The target is a putative transcriptional regulator from Hyella patelloides.

Target sequence, whose residues are written without a chain prefix: MTRKFMNKRKELGLTQRQVAEAVGVTVQTVSNWETGLYNPKLTLEQVDKLCQVLQSDIKEVKEMFVS

Starting antibody Fv, with heavy (HC) and light (LC) chains each numbered sequentially: VH: QVQLQESGPGLVKPSETLSLTCTVSGGSISGRFDSWGWIRQPPGKGLEWIGSIFYSGITFYNPSLKSRVTISVDTSKNQFSLKMNSMTAADTAVYYCARNQPITPPGSGYEITRAFDYWGQGTLVTVSS VL: QSALTQPPSVSGAPGQRVAISCTGSSANIGAGYPVHWYQQLPRTAPKLLIYGGNRRRSGVPDRFSGSQSGTSASLVITGLQPEDEADYFCQSQDGSLGAAVFGTGTKVTVL

Structure prediction before any mutation:
Amino acid sequence: MTRKFMNKRKELGLTQRQVAEAVGVTVQTVSNWETGLYNPKLTLEQVDKLCQVLQSDIKEVKEMFVS
Amino acid sequence: QVQLQESGPGLVKPSETLSLTCTVSGGSISGRFDSWGWIRQPPGKGLEWIGSIFYSGITFYNPSLKSRVTISVDTSKNQFSLKMNSMTAADTAVYYCARNQPITPPGSGYEITRAFDYWGQGTLVTVSS
Amino acid sequence: QSALTQPPSVSGAPGQRVAISCTGSSANIGAGYPVHWYQQLPRTAPKLLIYGGNRRRSGVPDRFSGSQSGTSASLVITGLQPEDEADYFCQSQDGSLGAAVFGTGTKVTVL
Repeated sequence: MTRKFMNKRKELGLTQRQVAEAVGVTVQTVSNWETGLYNPKLTLEQVDKLCQVLQSDIKEVKEMFVS
Repeated sequence: QVQLQESGPGLVKPSETLSLTCTVSGGSISGRFDSWGWIRQPPGKGLEWIGSIFYSGITFYNPSLKSRVTISVDTSKNQFSLKMNSMTAADTAVYYCARNQPITPPGSGYEITRAFDYWGQGTLVTVSS
Repeated sequence: QSALTQPPSVSGAPGQRVAISCTGSSANIGAGYPVHWYQQLPRTAPKLLIYGGNRRRSGVPDRFSGSQSGTSASLVITGLQPEDEADYFCQSQDGSLGAAVFGTGTKVTVL
């Protein structure tokens, strides 16, 4: 099952590498978020960066990872 | 209405560093979700994305240029800048700054996308002795 | 070598239909990245025309339409007007390159 996160990332024209670099995680970590294998476990600084590049507030980002 | 204006030298010597500034008016560069890009166009040729920056300093670069490009933002001056080292004749181009903005279709519950919605007028940079 | 290929030129008489293809790959359009289209009138900056594959920017006439499917996208101009003579560029993202990519550009000539 594809998470809303993957669709949002692609709509915004963000590659997995760009998200990974912005947040400070590996490309594999971003891939694992998209497959549903793992949920993000991030510091507050990392959450701020993720929200910025996803153009979303924290509530919207949380919904992107609900399966 | 947001307006962008490039400024900098029109002539650069080979091997030297290009330095350009984009001044943003009619809006703030510190928009939470905006990113700000540099795109160039050699005369009579196509467009090449150089890189983009968020106000926070998060920066994405074209990997083909990354080794010699630095993009920075100065929120206090409402400006962002491009530095490109080791210029050659192949770098002669019109350089544009542009806003990469999320666009939500009017009256739609549809998904947001983002594109380069406002561009500066462009500045020609010639690399010549 | 551009990741997105367009025909160098297309032409038509006023009132006719022209189509501009943007051919990509599984790394860009085929991966689901949206295609945007820009019009560049002579000696001016590019102007956003179509975004998200098929949506017109406010103020863009109905005779411009966009689509994308598979690894390709298309811009269609119906009812061609003399003021449509310009260069047109598609743009997307490429996941393999990790970059925004522009098409090679198409000059539209109105006969």

All structures and binding changes described here are computational predictions rather than experimental observations.

The first design put serine in place of HC Ile112 in CDR-H3 and serine in place of LC Asn54 in CDR-L2. Predicted affinity rose. The isoleucine had only grazed Lys8, Glu11 and Leu12, whereas HC Ser112 hydrogen-bonded to Gln55, which lost its bond to HC Arg114. LC position 54 made no lasting contact either way. The new bond may have helped, but neither substitution was tested alone. Both were carried forward into the parent sequence.

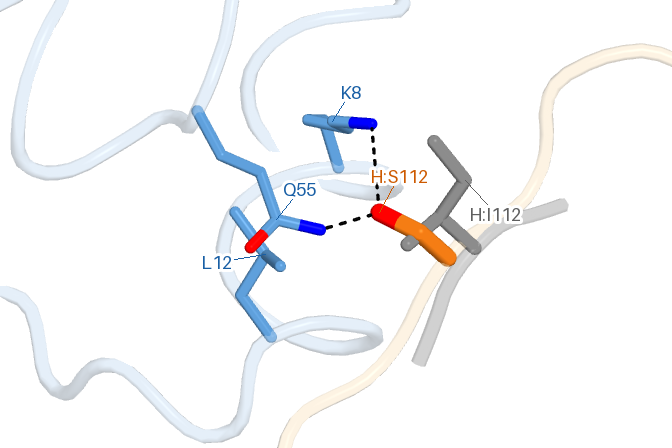
Serine (orange) in place of HC Ile112 (gray), with the target's Lys8, Leu12 and Gln55 in blue. Throughout, dashed lines are the polar contacts of just the one model drawn; only those that persist from model to model count as bonds in the text.

With proline in place of HC Ile58 in CDR-H2 and arginine in place of HC Glu111 in CDR-H3, the modelled interface deteriorated sharply. No reliable binding arrangement emerged. The isoleucine had packed against Ala22, Lys49 and Val53, and the glutamate against the like-charged Glu11. Reversing that charge looks favorable on paper, but proline may have distorted CDR-H2, and the two effects could not be separated.

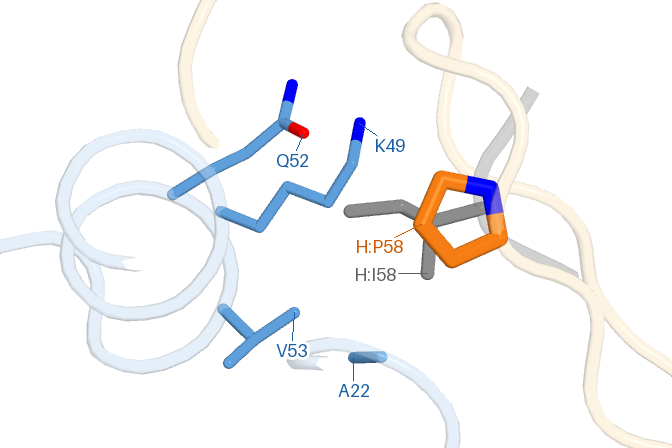
Proline in place of HC Ile58, overlaid on the parent's pose near Ala22, Lys49, Gln52 and Val53.

Phenylalanine in place of HC Tyr55, together with leucine in place of LC Tyr33, reduced predicted binding. The antibody also docked differently. In CDR-L1, LC Tyr33 had hydrogen-bonded to Arg9 and rested against Lys10 and Gly13; leucine, lacking both ring and hydroxyl, merely brushed Thr15. HC position 55 was peripheral before and after, making the light-chain substitution the likelier cause.

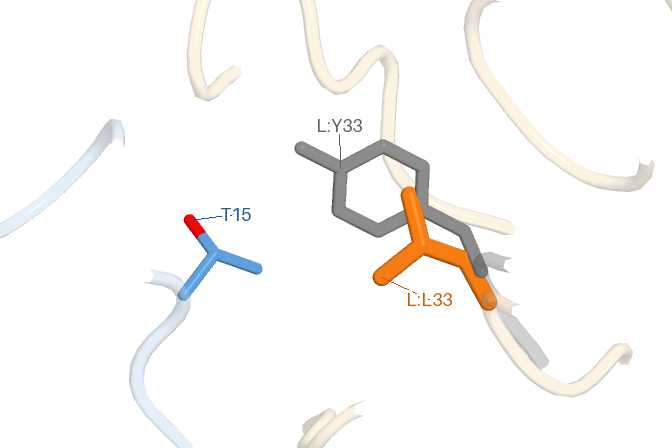
Leucine in place of LC Tyr33 near Thr15, with the parent overlaid on the new pose.

Isoleucine in place of HC Pro102 in CDR-H3 was predicted to destabilize the complex. It kept proline's packing against Gln55 and added Leu12, and a few contacts formed elsewhere. In CDR-H1, however, HC Arg32 lost its salt bridge with Asp48 and its backbone hydrogen bond to Gln52, while HC Phe33 stopped packing against Gln52. Proline's rigidity may have helped keep the neighboring loops in position.

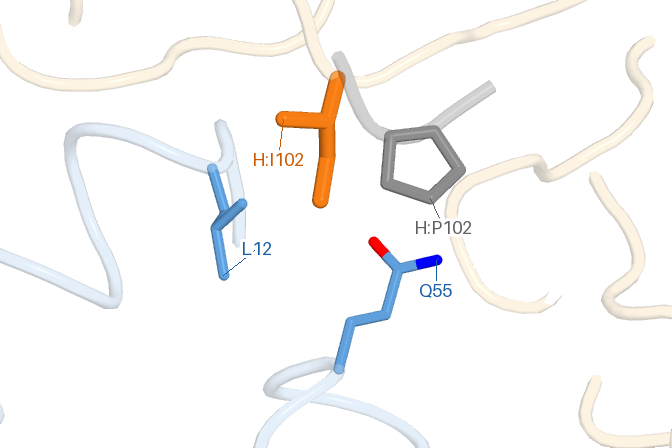
Isoleucine in place of HC Pro102, beside Leu12 and Gln55.

Predicted affinity fell with arginine in place of HC Asn100, at the base of CDR-H3. Neither residue held a persistent contact with the target, yet HC Phe33 lost its packing against Gln52 and HC Ser112 its bond to Gln55. The effect was presumably indirect, with the long, charged side chain disturbing the loop's support.

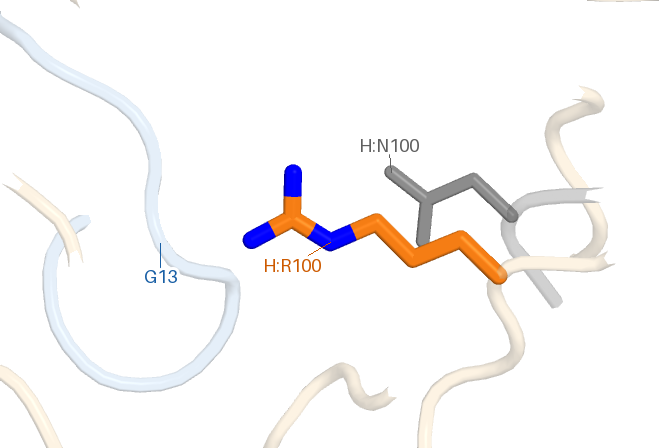
Arginine in place of HC Asn100, shown with Gly13.

The next design had lysine in place of LC Tyr33 and methionine in place of LC Ala99 in CDR-L3. Predicted binding was greatly reduced, and the complex could not be modelled with confidence. The alanine had only skimmed Thr15. Lysine removed the aromatic ring and introduced a positive charge where Arg9 and Lys10 could repel it, although the bulkier methionine may also have interfered.

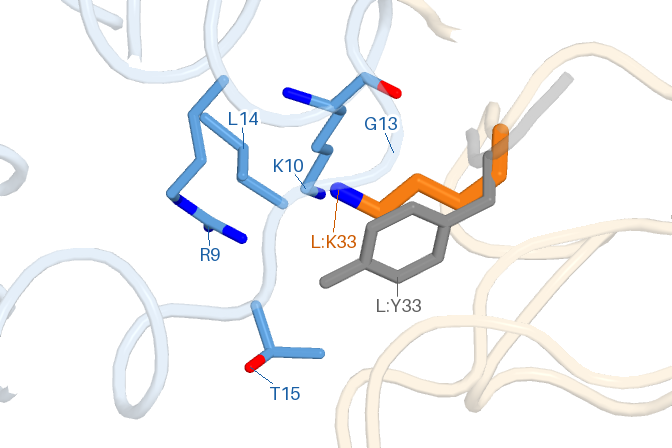
Lysine in place of LC Tyr33, overlaid on the parent's pose near Arg9, Lys10, Gly13, Leu14 and Thr15.

When serine stood in place of LC Gln93 in CDR-L3, the modelled interface improved markedly. Glutamine had simply packed against Gly13, in a target loop. Serine kept that packing and hydrogen-bonded to the glycine's backbone, while LC Tyr33 gained a bond to the backbone of Leu14. Glycine leaves its backbone accessible, and a short polar side chain probably allowed a closer approach. This design became the parent sequence.

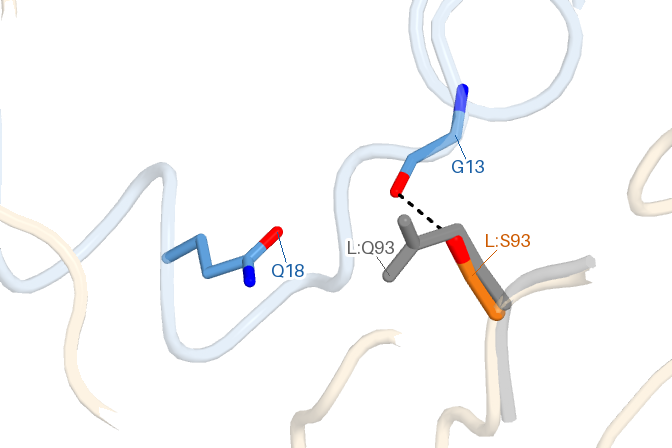
Serine in place of LC Gln93, with Gly13 and Gln18.

Isoleucine in place of HC Arg32, paired with asparagine in place of LC Ser93, lowered predicted affinity steeply. The arginine had engaged a target helix through a salt bridge and hydrogen bond with Asp48, plus packing and a backbone bond with Gln52; isoleucine retained only a faint touch on Gln52. Asparagine packed against Gly13 without serine's hydrogen bond. The salt bridge from HC Lys66 to Glu21 also disappeared. Either substitution could have been costly, and new bonds elsewhere did not compensate.

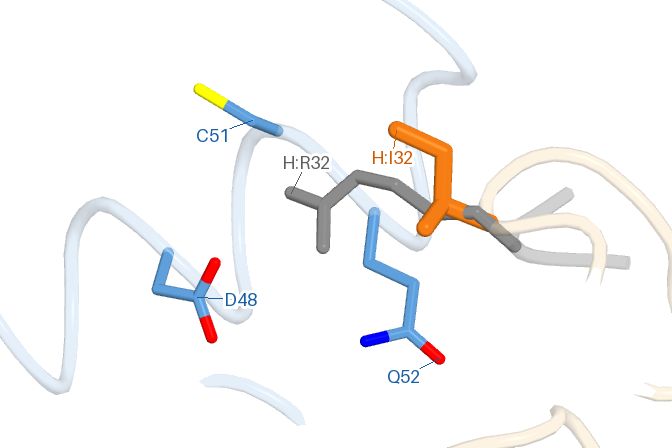
Isoleucine in place of HC Arg32, near Asp48, Cys51 and Gln52.

Tyrosine in place of HC Ile58 was predicted to destabilize the complex severely. The ring packed against Glu21 and Ala22, and the tyrosine hydrogen-bonded to both their backbones, but isoleucine's contacts with Lys49 and Val53 were gone. Neighboring HC Phe60 also lost Ala22. A compact hydrophobic fit between the two target helices seemed to matter more than extra hydrogen bonds.

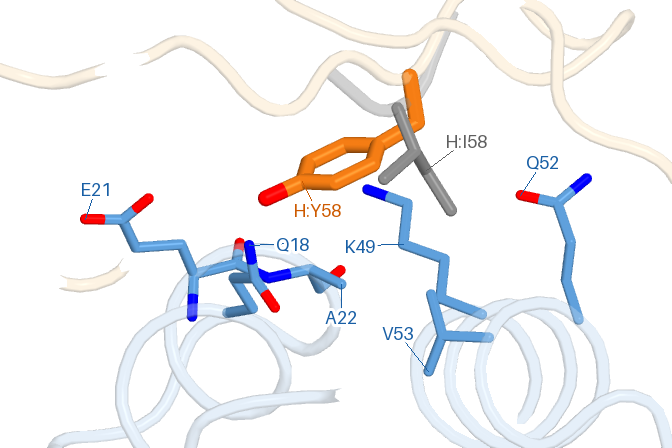
Tyrosine in place of HC Ile58, among Gln18, Glu21, Ala22, Lys49, Gln52 and Val53.

Another design combined histidine in place of HC Thr113 in CDR-H3 with leucine in place of LC Ser93. Predicted binding dropped sharply, with no dependable docked structure. Both original residues were small, carried hydroxyls and hydrogen-bonded to target backbone, threonine at Glu11 and serine at Gly13. Larger side chains may have crowded these close contacts, though their separate effects remained unknown.

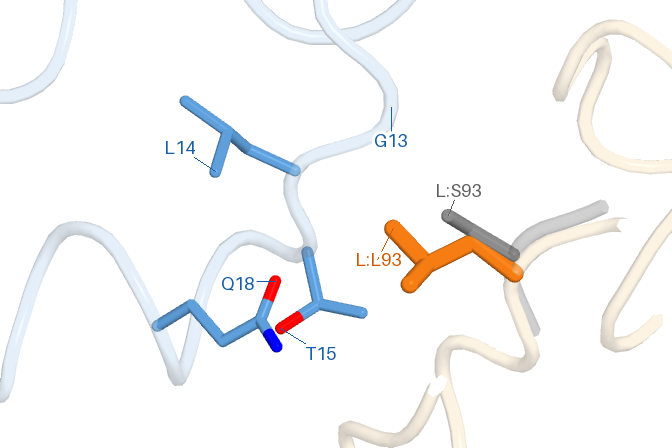
Leucine in place of LC Ser93, with Gly13, Leu14, Thr15 and Gln18.

With arginine in place of HC Ser112, predicted affinity fell. In the current parent sequence, the serine made only glancing contacts with Lys8, Glu11, Leu12 and Gln55. Arginine hydrogen-bonded to the Gln55 backbone and formed a salt bridge with Glu60. These apparent gains did not explain the outcome.

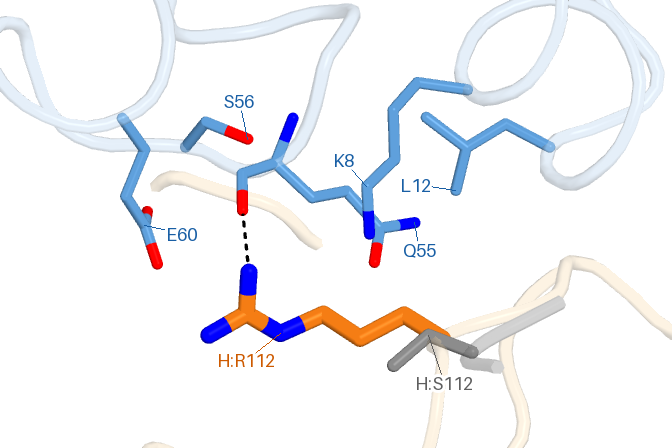
Arginine in place of HC Ser112, near Lys8, Leu12, Gln55, Ser56 and Glu60.

Asparagine in place of HC Phe33 made the modelled interface deteriorate. Phenylalanine had lain against both Gln52 and Gln55, whereas asparagine kept only Gln55. HC Arg32 lost its backbone bond to Gln52, HC Phe54 its packing there, and HC Ile58 its contact with Ala22. Although HC Arg114 gained contacts with Gln55, the broad aromatic ring appeared to seat this region better.

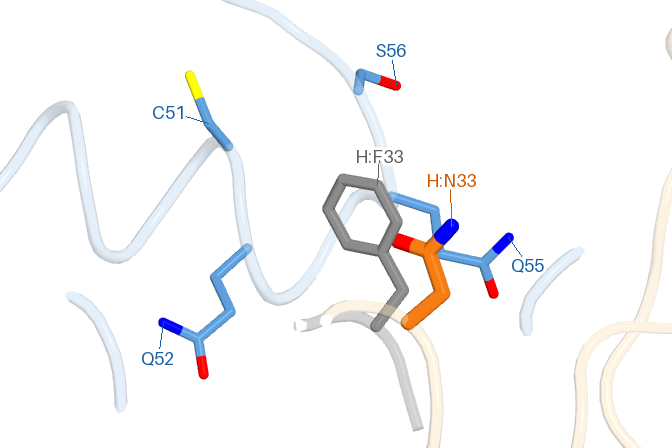
Asparagine in place of HC Phe33, beside Cys51, Gln52, Gln55 and Ser56.

Alanine in place of LC Gly95 and serine in place of LC Gly98, both in CDR-L3, left predicted binding essentially unchanged. Alanine grazed Thr15 just as glycine had. Serine turned light contacts into a hydrogen bond with Thr15 and packing against Arg17, but HC Arg32 lost its backbone bond to Gln52. Gains and losses may have cancelled, and the parent sequence was retained.

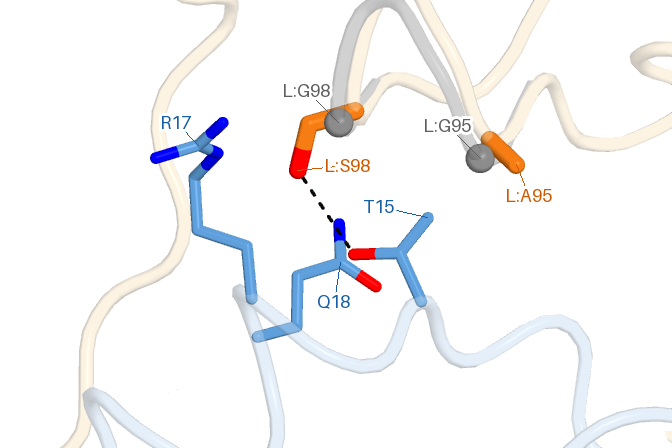
Alanine in place of LC Gly95 and serine in place of LC Gly98, near Thr15, Arg17 and Gln18.

Tyrosines in place of both HC Phe60 in CDR-H2 and HC Arg114 in CDR-H3 caused a large fall in predicted affinity. HC Tyr60 kept phenylalanine's packing against Leu14, Gln18 and Ala22 but lost Val53. HC Tyr114 packed against Leu12 and Gln55, which arginine had only brushed. This pairing alone could not show which substitution was responsible.

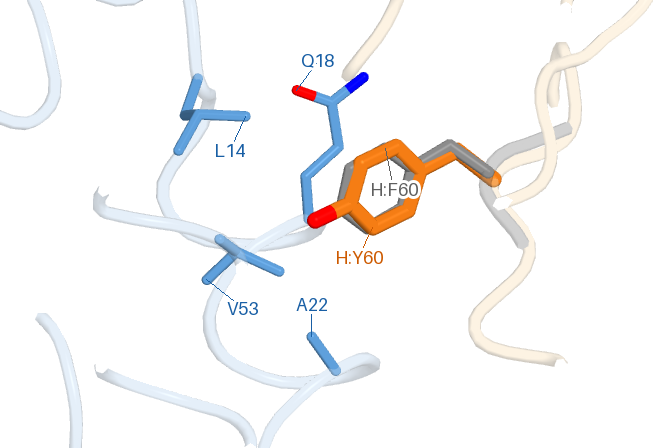
Tyrosine in place of HC Phe60, with Leu14, Gln18, Ala22 and Val53.

Predicted binding was reduced by aspartate in place of HC Glu111 together with alanine in place of LC Pro34 in CDR-L1. Both original residues had packed against Glu11. The shorter aspartate no longer held any contact, and alanine only grazed Lys10. Losing that packing, or proline's stiffening of the loop, may have outweighed any relief from separating like charges.

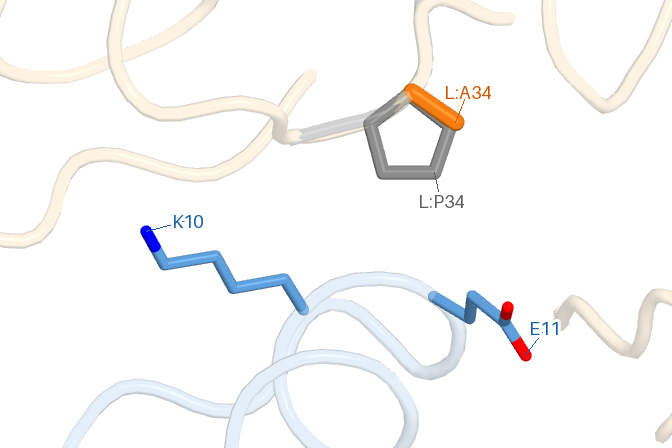
Alanine in place of LC Pro34, near Lys10 and Glu11.

Glutamine in place of HC Ile58, with aspartate in place of LC Gly32 in CDR-L1, made the modelled interface deteriorate substantially. The polar glutamine kept Val53 but lost Ala22 and Lys49, and CDR-H1 loosened its hold on Gln52. Aspartate formed no salt bridge with Lys10, losing even glycine's slight contact there. The result again suggested a preference for isoleucine at HC position 58, though the aspartate may have contributed.

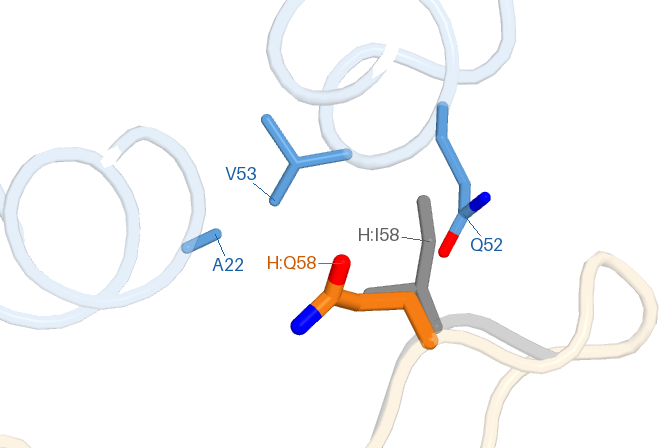
Glutamine in place of HC Ile58 near Ala22, Gln52 and Val53, with the parent overlaid on the new pose.

Tested alone, tyrosine in place of HC Phe60 greatly reduced predicted binding. The ring again kept Leu14, Gln18 and Ala22 while losing Val53, and LC Tyr33 lost its bond to the Leu14 backbone. The added hydroxyl made no hydrogen bond to the target and was probably a poor fit for this largely nonpolar patch.

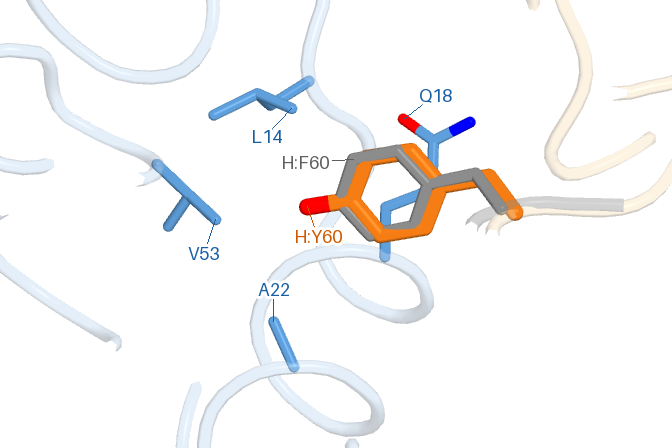
Tyrosine alone in place of HC Phe60, beside Leu14, Gln18, Ala22 and Val53.

On its own, tyrosine in place of HC Arg114 was predicted to destabilize the complex strongly. Where arginine had made only light contacts, tyrosine hydrogen-bonded to Lys8 and packed against Lys8, Leu12 and Gln55. Meanwhile, HC Arg32 lost its backbone bond to Gln52 and HC Phe33 its packing there, so the stiff ring may have shifted the fit. Each half of the earlier tyrosine pair was thus unfavorable by itself.

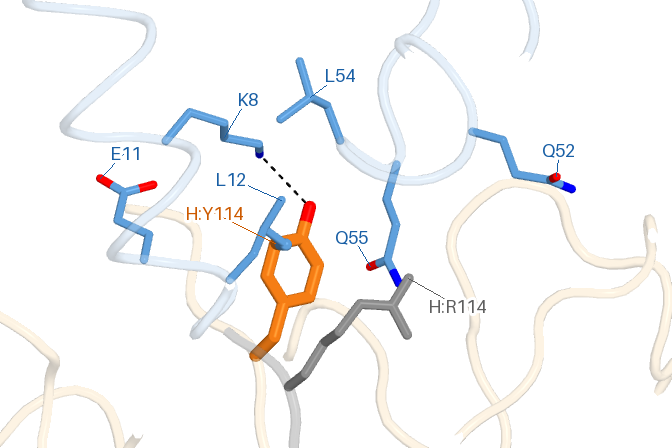
Tyrosine in place of HC Arg114, among Lys8, Glu11, Leu12, Gln52, Leu54 and Gln55.

The best design overall carried serines in place of HC Ile112, LC Asn54 and LC Gln93. Its interface was modelled with confidence, and its predicted affinity was far above that of the starting antibody.

Its sequence was: VH: QVQLQESGPGLVKPSETLSLTCTVSGGSISGRFDSWGWIRQPPGKGLEWIGSIFYSGITFYNPSLKSRVTISVDTSKNQFSLKMNSMTAADTAVYYCARNQPITPPGSGYESTRAFDYWGQGTLVTVSS VL: QSALTQPPSVSGAPGQRVAISCTGSSANIGAGYPVHWYQQLPRTAPKLLIYGGSRRRSGVPDRFSGSQSGTSASLVITGLQPEDEADYFCQSSDGSLGAAVFGTGTKVTVL

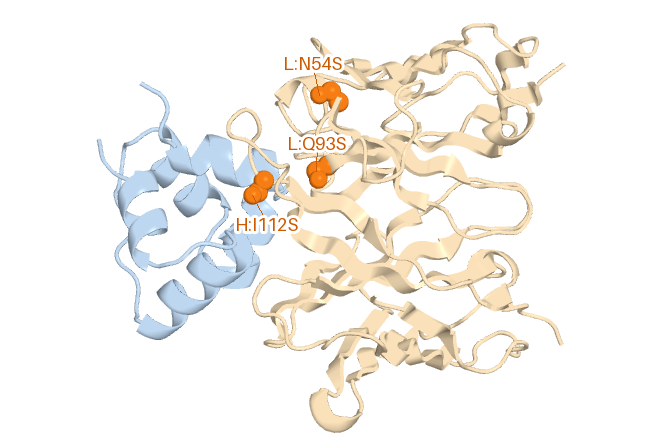
The whole final complex, with the target pale blue, the antibody pale orange and the substituted side chains as orange spheres.

Against this target, the predictions favored three kinds of contact. The patch around Leu14, Ala22 and Val53 suited hydrophobic side chains of the right shape, HC Ile58 and HC Phe60. The stretch from Asp48 to Gln55 suited a positive charge at HC Arg32 and aromatic packing from HC Phe33 and HC Phe54, supported by a hydrogen bond from HC Ser56. The segment from Arg9 to Leu14 suited small hydroxyl-bearing residues that reached its backbone, LC Ser93 and HC Thr113, alongside the ring and hydroxyl of LC Tyr33 and packing against Glu11.

The predictions also favored keeping HC Pro102, and disfavored tyrosine at HC positions 58, 60 and 114 and arginine at HC positions 100 and 112. Extra hydrogen bonds or salt bridges were no guarantee of better predicted binding, especially when they came at the expense of the hydrophobic patch or the hold on Gln52.